# A nanobody against a cyanobacterial HEPN domain protein

A tryptophan on one of the target's helices lay at the centre of this site, with side chains from the nanobody's framework and all three CDRs gathered around it. The target was a HEPN domain-containing protein from Cyanobacteriota. All structures and outcomes described here came from computational prediction, and none was verified by experiment.

Target sequence: MASEQSHREQAELNQQAAQDLRDTKPDWAVTMCFYSALHWVEFYAKTHGCDNLGQQYPGRSLHESRTQYVDDLARDLGNRALRKAYEELERTSKKSRYLQNINTNSREFFNKQKKEVNKSFENLRIITQLLS

Starting nanobody: EVQLVESGGGLVQPGGSLRLSCAASGFTISDYYMAWFRQAPGKEREFVAESKLDGGTVYGASVVGRFTMSRDDSKNTVYLQMNSLRAEDTAVYYCAALSTASEDEVSLYWGQGTLVTVSS

Backbone model:
Amino acid sequence: MASEQSHREQAELNQQAAQDLRDTKPDWAVTMCFYSALHWVEFYAKTHGCDNLGQQYPGRSLHESRTQYVDDLARDLGNRALRKAYEELERTSKKSRYLQNINTNSREFFNKQKKEVNKSFENLRIITQLLS
Amino acid sequence: EVQLVESGGGLVQPGGSLRLSCAASGFTISDYYMAWFRQAPGKEREFVAESKLDGGTVYGASVVGRFTMSRDDSKNTVYLQMNSLRAEDTAVYYCAALSTASEDEVSLYWGQGTLVTVSS
Repeated sequence: MASEQSHREQAELNQQAAQDLRDTKPDWAVTMCFYSALHWVEFYAKTHGCDNLGQQYPGRSLHESRTQYVDDLARDLGNRALRKAYEELERTSKKSRYLQNINTNSREFFNKQKKEVNKSFENLRIITQLLS
Repeated sequence: EVQLVESGGGLVQPGGSLRLSCAASGFTISDYYMAWFRQAPGKEREFVAESKLDGGTVYGASVVGRFTMSRDDSKNTVYLQMNSLRAEDTAVYYCAALSTASEDEVSLYWGQGTLVTVSS
């Protein structure tokens, strides 16, 4: 069973991987941003009285339980940015395969991709500040 | 336990060809996005090619039309066929693997690299 320290370590490794890929493989970078945030949620839950998110919300998948935990935590903290950041990170990660069109030199595509990558890193910064 | 081992690098003349291999152990490549990256001395790592789970391949602009990536699931190996090589293709080539989002956890693995030198 993963410890809170294991989750912290994985969150930090995934953040470093995202930084290393930011300019060269942005679709992988945004995926690593989300999976860094995911481990910060697990870390925070384990250090704040929820040892098993899978049991916290009966009848839900683990992914759904983490989302609900973040929703509840954002409400308890009065911090809408937390919920928004996690939701956006997850959404961008699921759509990451559509971020890349590297066989074209379209300035418009490049600018859109850079904007989404920057937003993922900003959202990860928010998650890290609140949950680390 | 998880290992990616690149091979096939070497010295080649401009205009020549090389085929790189990346053998995976400790996991099954059919569940992973597989990619090639390269890093020339003093430069940042550059994306070269990706083999997606849906069977599609994506290439970096500097190599499209010259390089071809493929998979052999039965050998748990990916390949990079490099044709019409140029001096600027000189780099250490790295194989990388990223697990699918269908897992609850995503992992990124890197090989140790194989050196390609394009020189007359």

Residues are numbered sequentially along each chain, without an antibody numbering scheme. The tryptophan was the target's Trp28, and the starting interface also took in target Leu21, Met32 and Tyr35 on helices and Lys25 in a loop. Each variant carried two nanobody substitutions and was compared with the current lead, initially the starting design.

## Ala96 to Phe, Ala101 to Tyr

In the nanobody's CDR3, Ala96 packed against target Trp28, while Ala101 only grazed target Tyr35. Making both aromatic was predicted to impair binding severely. The model could not place the variant reliably, perhaps because a ring needed more room than the methyl group beside the tryptophan had occupied.

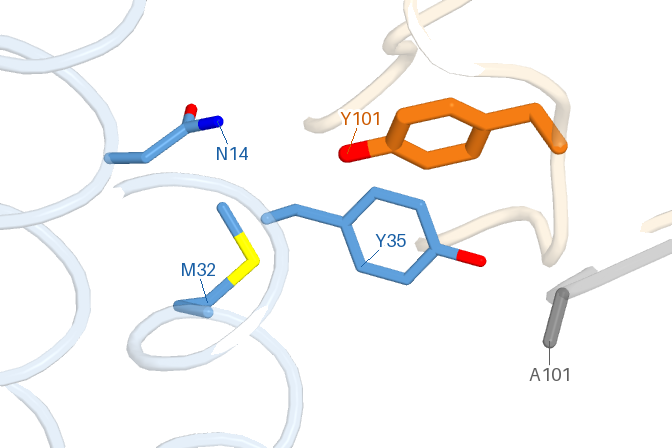
Ala101 to Tyr, overlaid on the earlier pose near target Asn14, Met32 and Tyr35, with the old side chain gray, the new one orange and target residues blue. These views use one predicted model apiece and draw its polar contacts as dashes; the description keeps to bonds found in a majority of the models.

## Ala35 to Leu, Leu98 to Pro

Nanobody Ala35 in CDR1 and Leu98 in CDR3 both rested on target Trp28. The variant scored far below the current lead and had no dependable pose. Leucine may have crowded the indole ring, while proline would have shortened a hydrophobic contact and constrained the backbone.

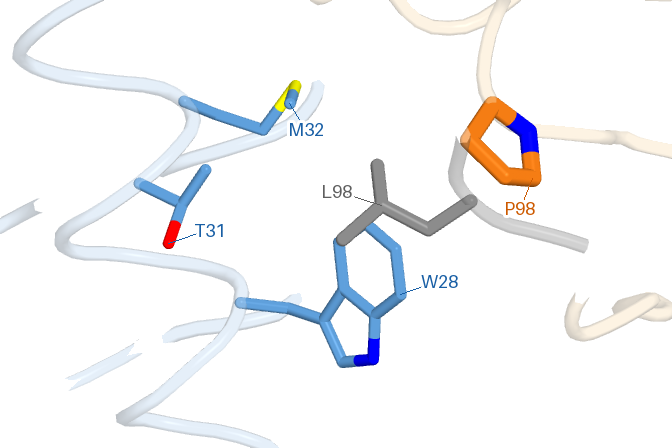
Leu98 to Pro beside target Trp28, Thr31 and Met32.

## Leu98 to His, Glu105 to Leu

Here the nanobody's Leu98, on target Trp28, changed along with Glu105, which brushed target Gln10, Tyr35 and His39. Predicted binding was greatly impaired, and the pose became uncertain. Histidine's polar ring may have been a poor replacement for a greasy side chain, though the other substitution could also have been responsible.

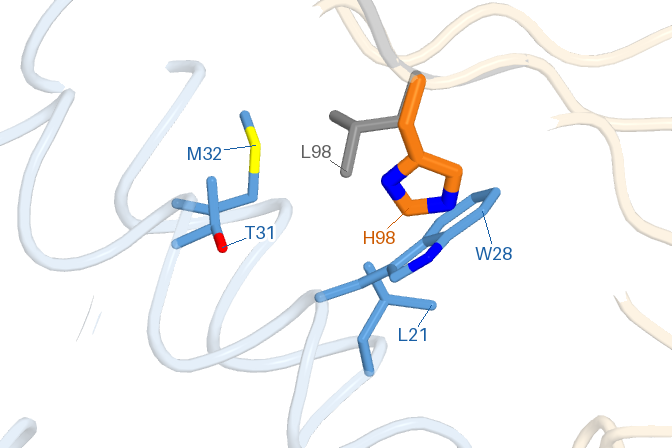
Leu98 to His, overlaid on the earlier pose near target Leu21, Trp28, Thr31 and Met32.

## Ala35 to Pro, Val106 to Asp

The nanobody's Ala35 lay against target Trp28, and its CDR3 Val106 against target Tyr35. This pair scored far below the current lead, leaving no trustworthy contacts. Proline could have disturbed the strand beneath CDR1, and aspartate would have brought a charge to a nonpolar contact.

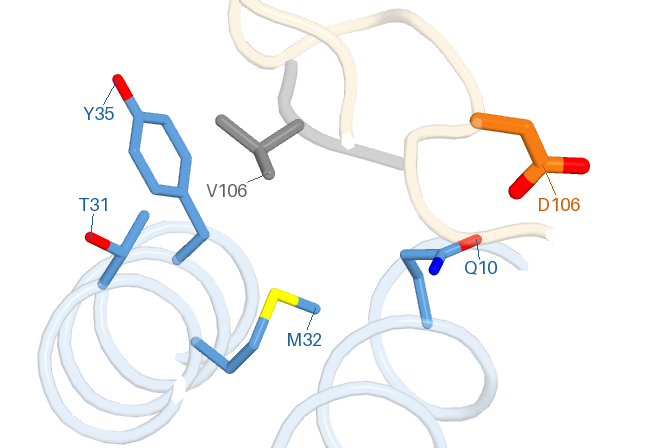
Val106 to Asp, overlaid on the earlier pose near target Thr31, Met32 and Tyr35.

## Tyr33 to Phe, Glu50 to Met

Nanobody Tyr33 in CDR1 packed on target Trp28. Glu50 in CDR2 lay against target Lys25 and Trp28, forming a salt bridge with the lysine and a hydrogen bond to the tryptophan, although it sat near the like-charged target Asp27. The substitutions were predicted to impair binding sharply. No reliable complex emerged, plausibly because methionine could replace neither polar interaction.

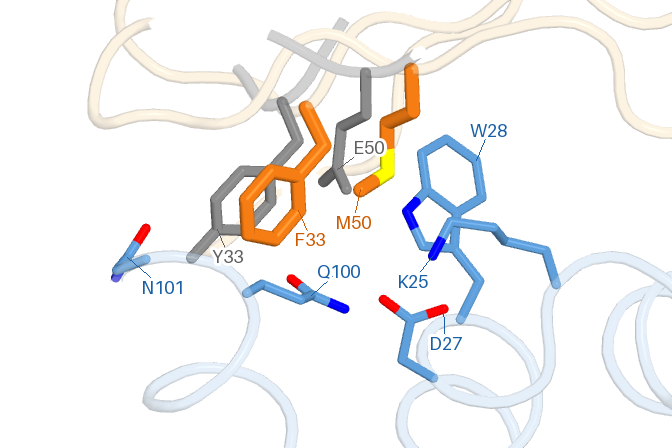
Glu50 to Met and Tyr33 to Phe, with target Lys25, Asp27 and Trp28.

## Lys52 to Arg, Val106 to Thr

The nanobody's Lys52 in CDR2 had no consistent target contact, whereas Val106 packed on target Tyr35. The variant scored well below the current lead and could not be placed with confidence. Threonine has nearly the shape of valine, so if that substitution was the cause, its hydroxyl was the likely problem.

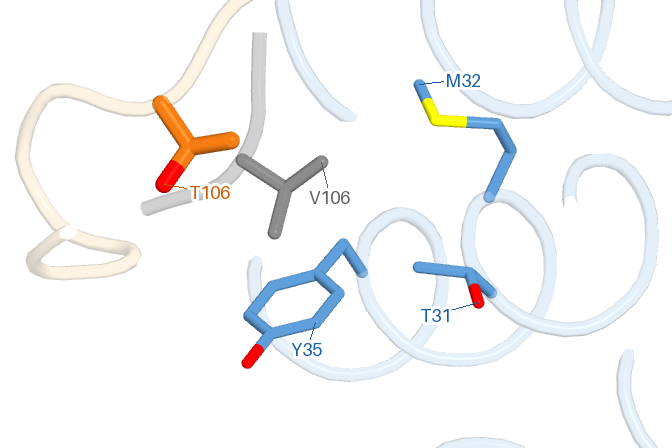
Val106 to Thr, overlaid on the earlier pose near target Thr31, Met32 and Tyr35.

## Asp104 to Glu, Leu108 to Ala

In CDR3, nanobody Asp104 lightly touched target Tyr35, Leu62 and His63, and Leu108 packed against target Trp28 and Met32. Together the changes were predicted to impair binding heavily. The pose was unresolved, but trimming leucine to a methyl group probably left hydrophobic surface uncovered.

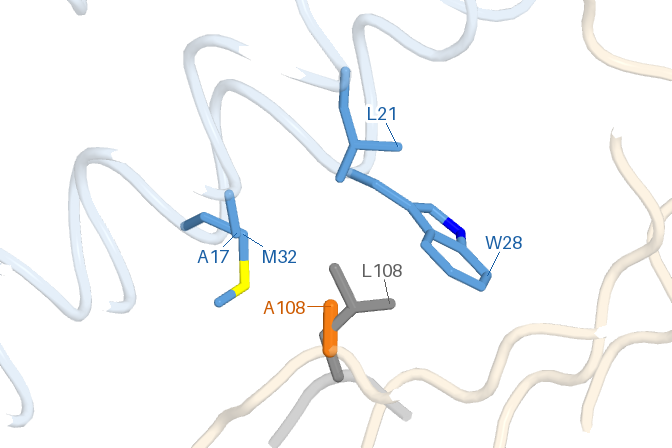
Leu108 to Ala near target Leu21, Trp28 and Met32.

## Leu98 to Phe, Glu105 to Gly

Nanobody Leu98 packed on target Trp28, while Glu105 only skirted target Gln10, Tyr35 and His39. This variant scored above the current lead and replaced it, carrying both substitutions forward.

Phe98 kept the contact with target Trp28 and extended it to Thr31 and Met32, while Gly105 just grazed target Tyr35. Nanobody Phe47 gained packing on target Asn101, as did Val106 on target Met32, but nanobody Tyr33 and Glu50 lost their packing on the tryptophan. A flat, nonpolar ring covering more of the helix seemed the likeliest explanation, although its effect was not isolated.

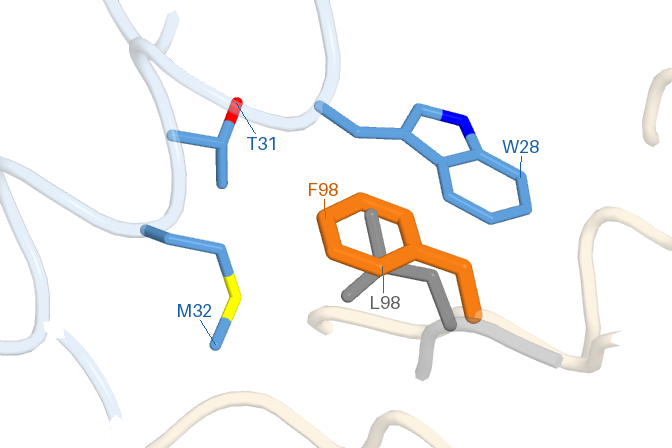
Leu98 to Phe beside target Trp28, Thr31 and Met32.

## Phe98 to Tyr, Leu108 to Met

The nanobody's Phe98 spanned target Trp28, Thr31 and Met32, and Leu108 also lay on the tryptophan. Changing both was predicted to impair binding severely, with no credible pose. The added hydroxyl may have lacked room or a partner, or flexible methionine may have fitted less snugly than leucine.

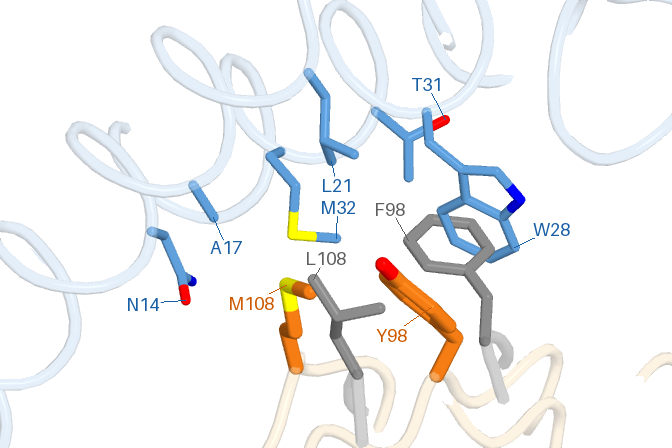
Phe98 to Tyr and Leu108 to Met, with target Leu21, Trp28, Thr31 and Met32.

## Tyr33 to Asn, Ser102 to Gly

By now nanobody Tyr33 made only glancing contact with target Trp28, as did CDR3 Ser102 with target Tyr35. The substitutions were predicted to improve binding, and both entered the current lead.

Asn33 remained marginal to the tryptophan, and Gly102 brushed target Tyr35 and His63. The clearer changes lay elsewhere: nanobody Glu50 regained its packing on target Trp28 and hydrogen-bonded to target Gln100, which nanobody Val58 now also packed against. Nanobody Phe47 lost its contact with target Asn101. Smaller residues may have let the interface settle, but their own contacts did not explain the gain.

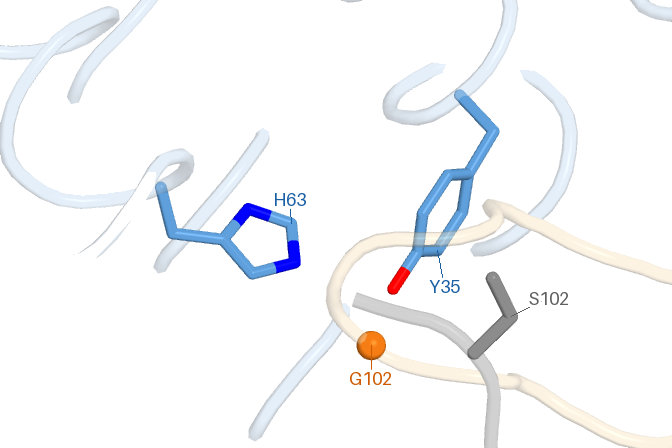
Ser102 to Gly near target Tyr35 and His63.

## Asn33 to Tyr, Ala96 to Lys

Nanobody Asn33 sat at the fringe of target Trp28, while Ala96 packed directly against it. The variant scored far below the current lead and lacked a reliable pose. Earlier leads had accommodated Tyr33, so suspicion fell on lysine, a long, charged side chain in a space that apparently suited a methyl group.

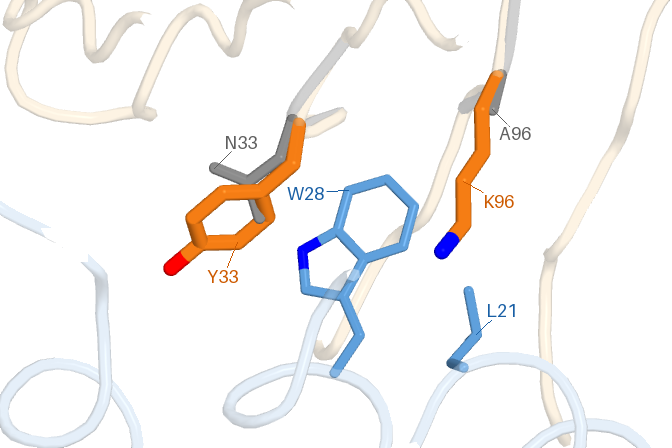
Ala96 to Lys and Asn33 to Tyr, overlaid on the earlier pose near target Leu21 and Trp28.

## Gly105 to Leu, Leu108 to Ile

The nanobody's Gly105 grazed target Tyr35, and Leu108 packed on target Trp28. A large impairment of binding was predicted, and the model settled on no pose. Isoleucine branches closer to the backbone and may have fitted poorly, but Leu105 had also appeared in an earlier low-scoring variant.

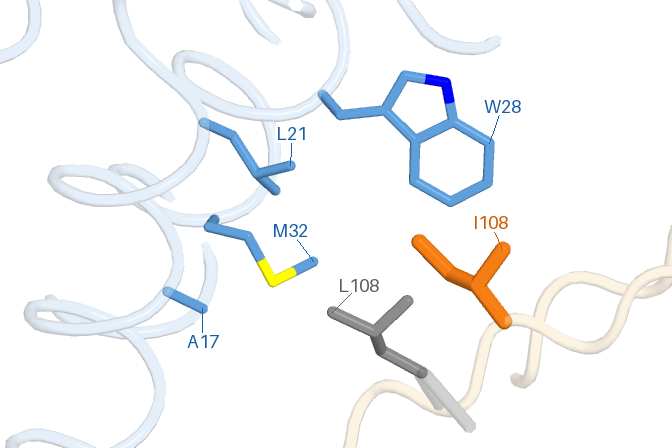
Leu108 to Ile near target Leu21, Trp28 and Met32.

## Ala35 to Thr, Gly105 to Thr

Threonine replaced both nanobody Ala35, against target Trp28, and Gly105, at the edge of target Tyr35. The result scored far below the current lead, without a dependable placement. Taken with the leucine and proline variants, this suggested that nanobody position 35 had little room beyond alanine.

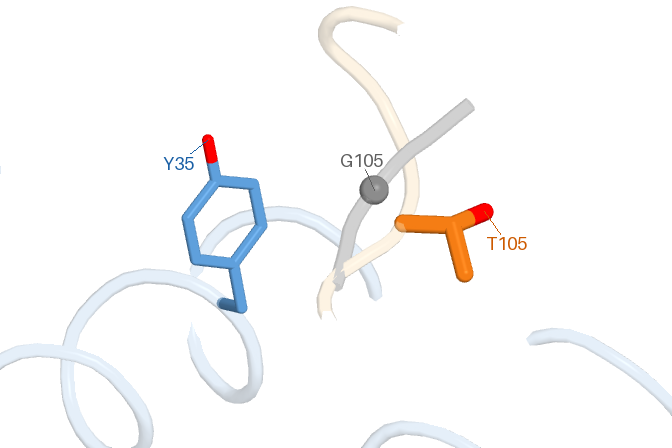
Gly105 to Thr beside target Tyr35.

## Glu103 to Asp, Val106 to Phe

Nanobody Glu103 in CDR3 hydrogen-bonded to the backbone of target Leu62 and His63 and packed on that leucine, while Val106 lay against target Met32 and Tyr35. The pair was predicted to impair binding greatly. No convincing pose remained: aspartate may have been too short to reach the backbone, or phenylalanine too bulky for valine's place.

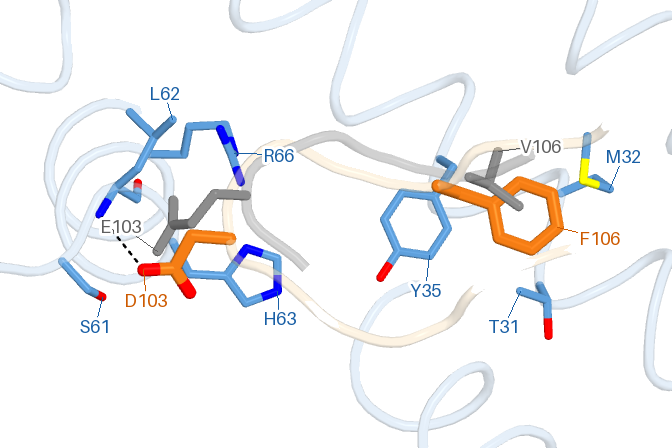
Glu103 to Asp and Val106 to Phe, with target Met32, Tyr35, Leu62 and His63.

## Tyr59 to Trp, Phe98 to Trp

The nanobody's Tyr59 in CDR2 had no lasting target contact, whereas Phe98 covered target Trp28, Thr31 and Met32. This variant scored well below the current lead, and its placement was uncertain. A double ring at position 98 may have overfilled the space that phenylalanine occupied.

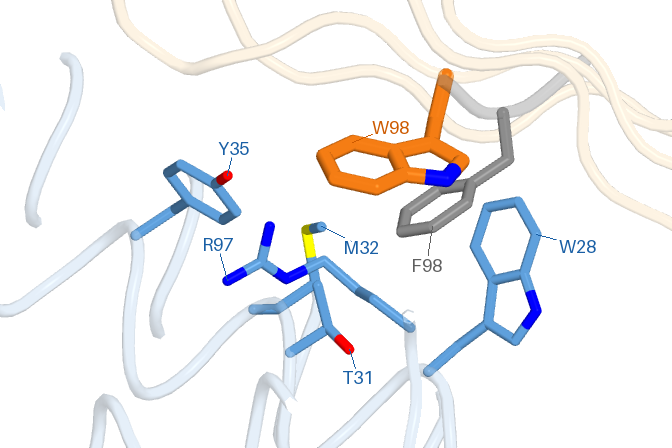
Phe98 to Trp near target Trp28, Thr31, Met32 and Tyr35.

## Tyr59 to Ile, Val106 to Ser

Nanobody Tyr59, with no regular target partner, changed alongside Val106, which packed on target Met32 and Tyr35. Predicted binding was severely impaired, and no reliable complex formed. Serine would have removed nonpolar packing, consistent with position 106 needing both valine's size and its hydrophobicity.

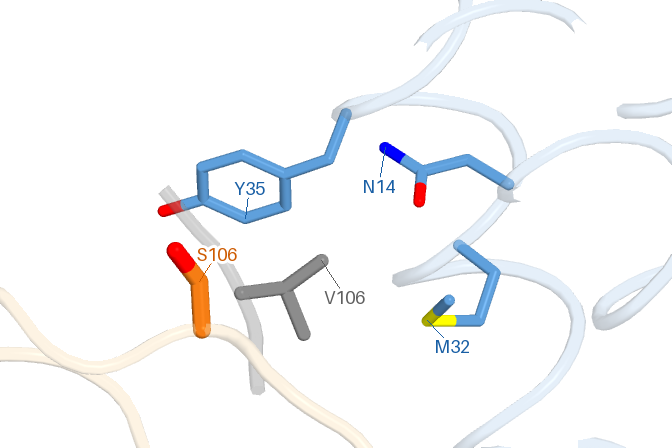
Val106 to Ser, overlaid on the earlier pose near target Asn14, Met32 and Tyr35.

## Thr100 to Val, Gly105 to Glu

In CDR3, nanobody Thr100 packed on target Tyr35, which Gly105 only brushed. The variant scored above the current lead, and both substitutions were kept, returning position 105 to its original glutamate.

Val100 still packed on target Tyr35, and Glu105 remained peripheral to it. Nanobody Glu103 gained a backbone hydrogen bond to that tyrosine, while Glu50 lost its hydrogen bond to target Gln100. Exchanging a hydroxyl for a methyl plausibly suited the aromatic neighbour, though the glutamate may also have contributed.

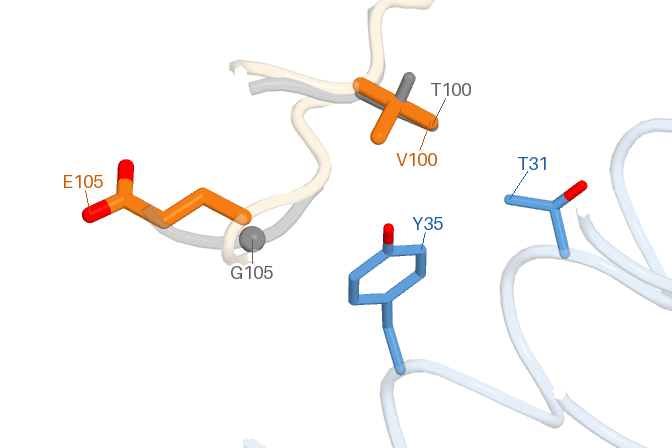
Thr100 to Val and Gly105 to Glu, with target Thr31 and Tyr35.

## The final design

That last variant was the best overall, scoring far above the start with a confidently predicted interface. Its net substitutions were Tyr33 to Asn, Leu98 to Phe, Thr100 to Val and Ser102 to Gly.

Final nanobody: EVQLVESGGGLVQPGGSLRLSCAASGFTISDYNMAWFRQAPGKEREFVAESKLDGGTVYGASVVGRFTMSRDDSKNTVYLQMNSLRAEDTAVYYCAAFSVAGEDEVSLYWGQGTLVTVSS

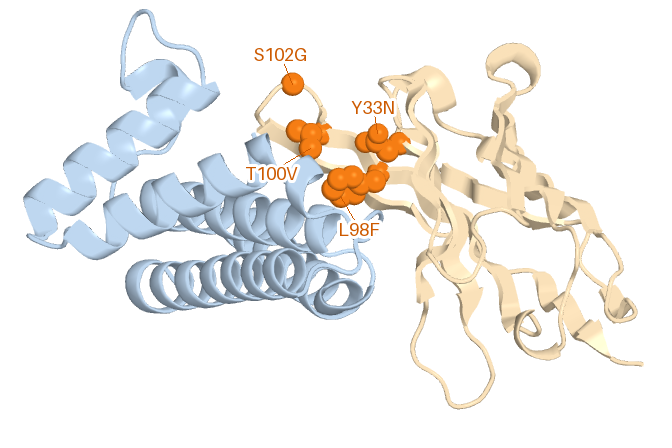
The whole final complex, with the target pale blue, the nanobody pale orange and side chains that differ from the start as orange spheres.

## What the predictions favored

The predictions favored a close, largely nonpolar enclosure of target Trp28: small alanines at nanobody positions 35 and 96, Phe37, Leu108, and a Phe98 ring that also reached target Thr31 and Met32. Compact valines at nanobody positions 100 and 106 suited target Tyr35, and framework Trp110 covered target Leu21.

Polar contacts completed the modelled interface. Nanobody Glu50 paired with target Lys25 and hydrogen-bonded to Trp28, with nanobody Phe37 and Phe47 packing on the lysine. At the other end, nanobody Glu103 packed on target His63, and Asp104 lay on target Leu62 and formed a salt bridge with target Arg66. Like-charge pairings persisted between nanobody Glu44 and target Asp23, and between nanobody Glu50 and target Asp27.

Because substitutions came in pairs, the preferences at single positions remained inferences. The predictions argued against enlarging nanobody Ala35 or Ala96, reshaping Leu108, removing the charge of Glu50, making Val106 polar or bulky, and placing proline, a polar ring or a ring larger than phenylalanine's at position 98.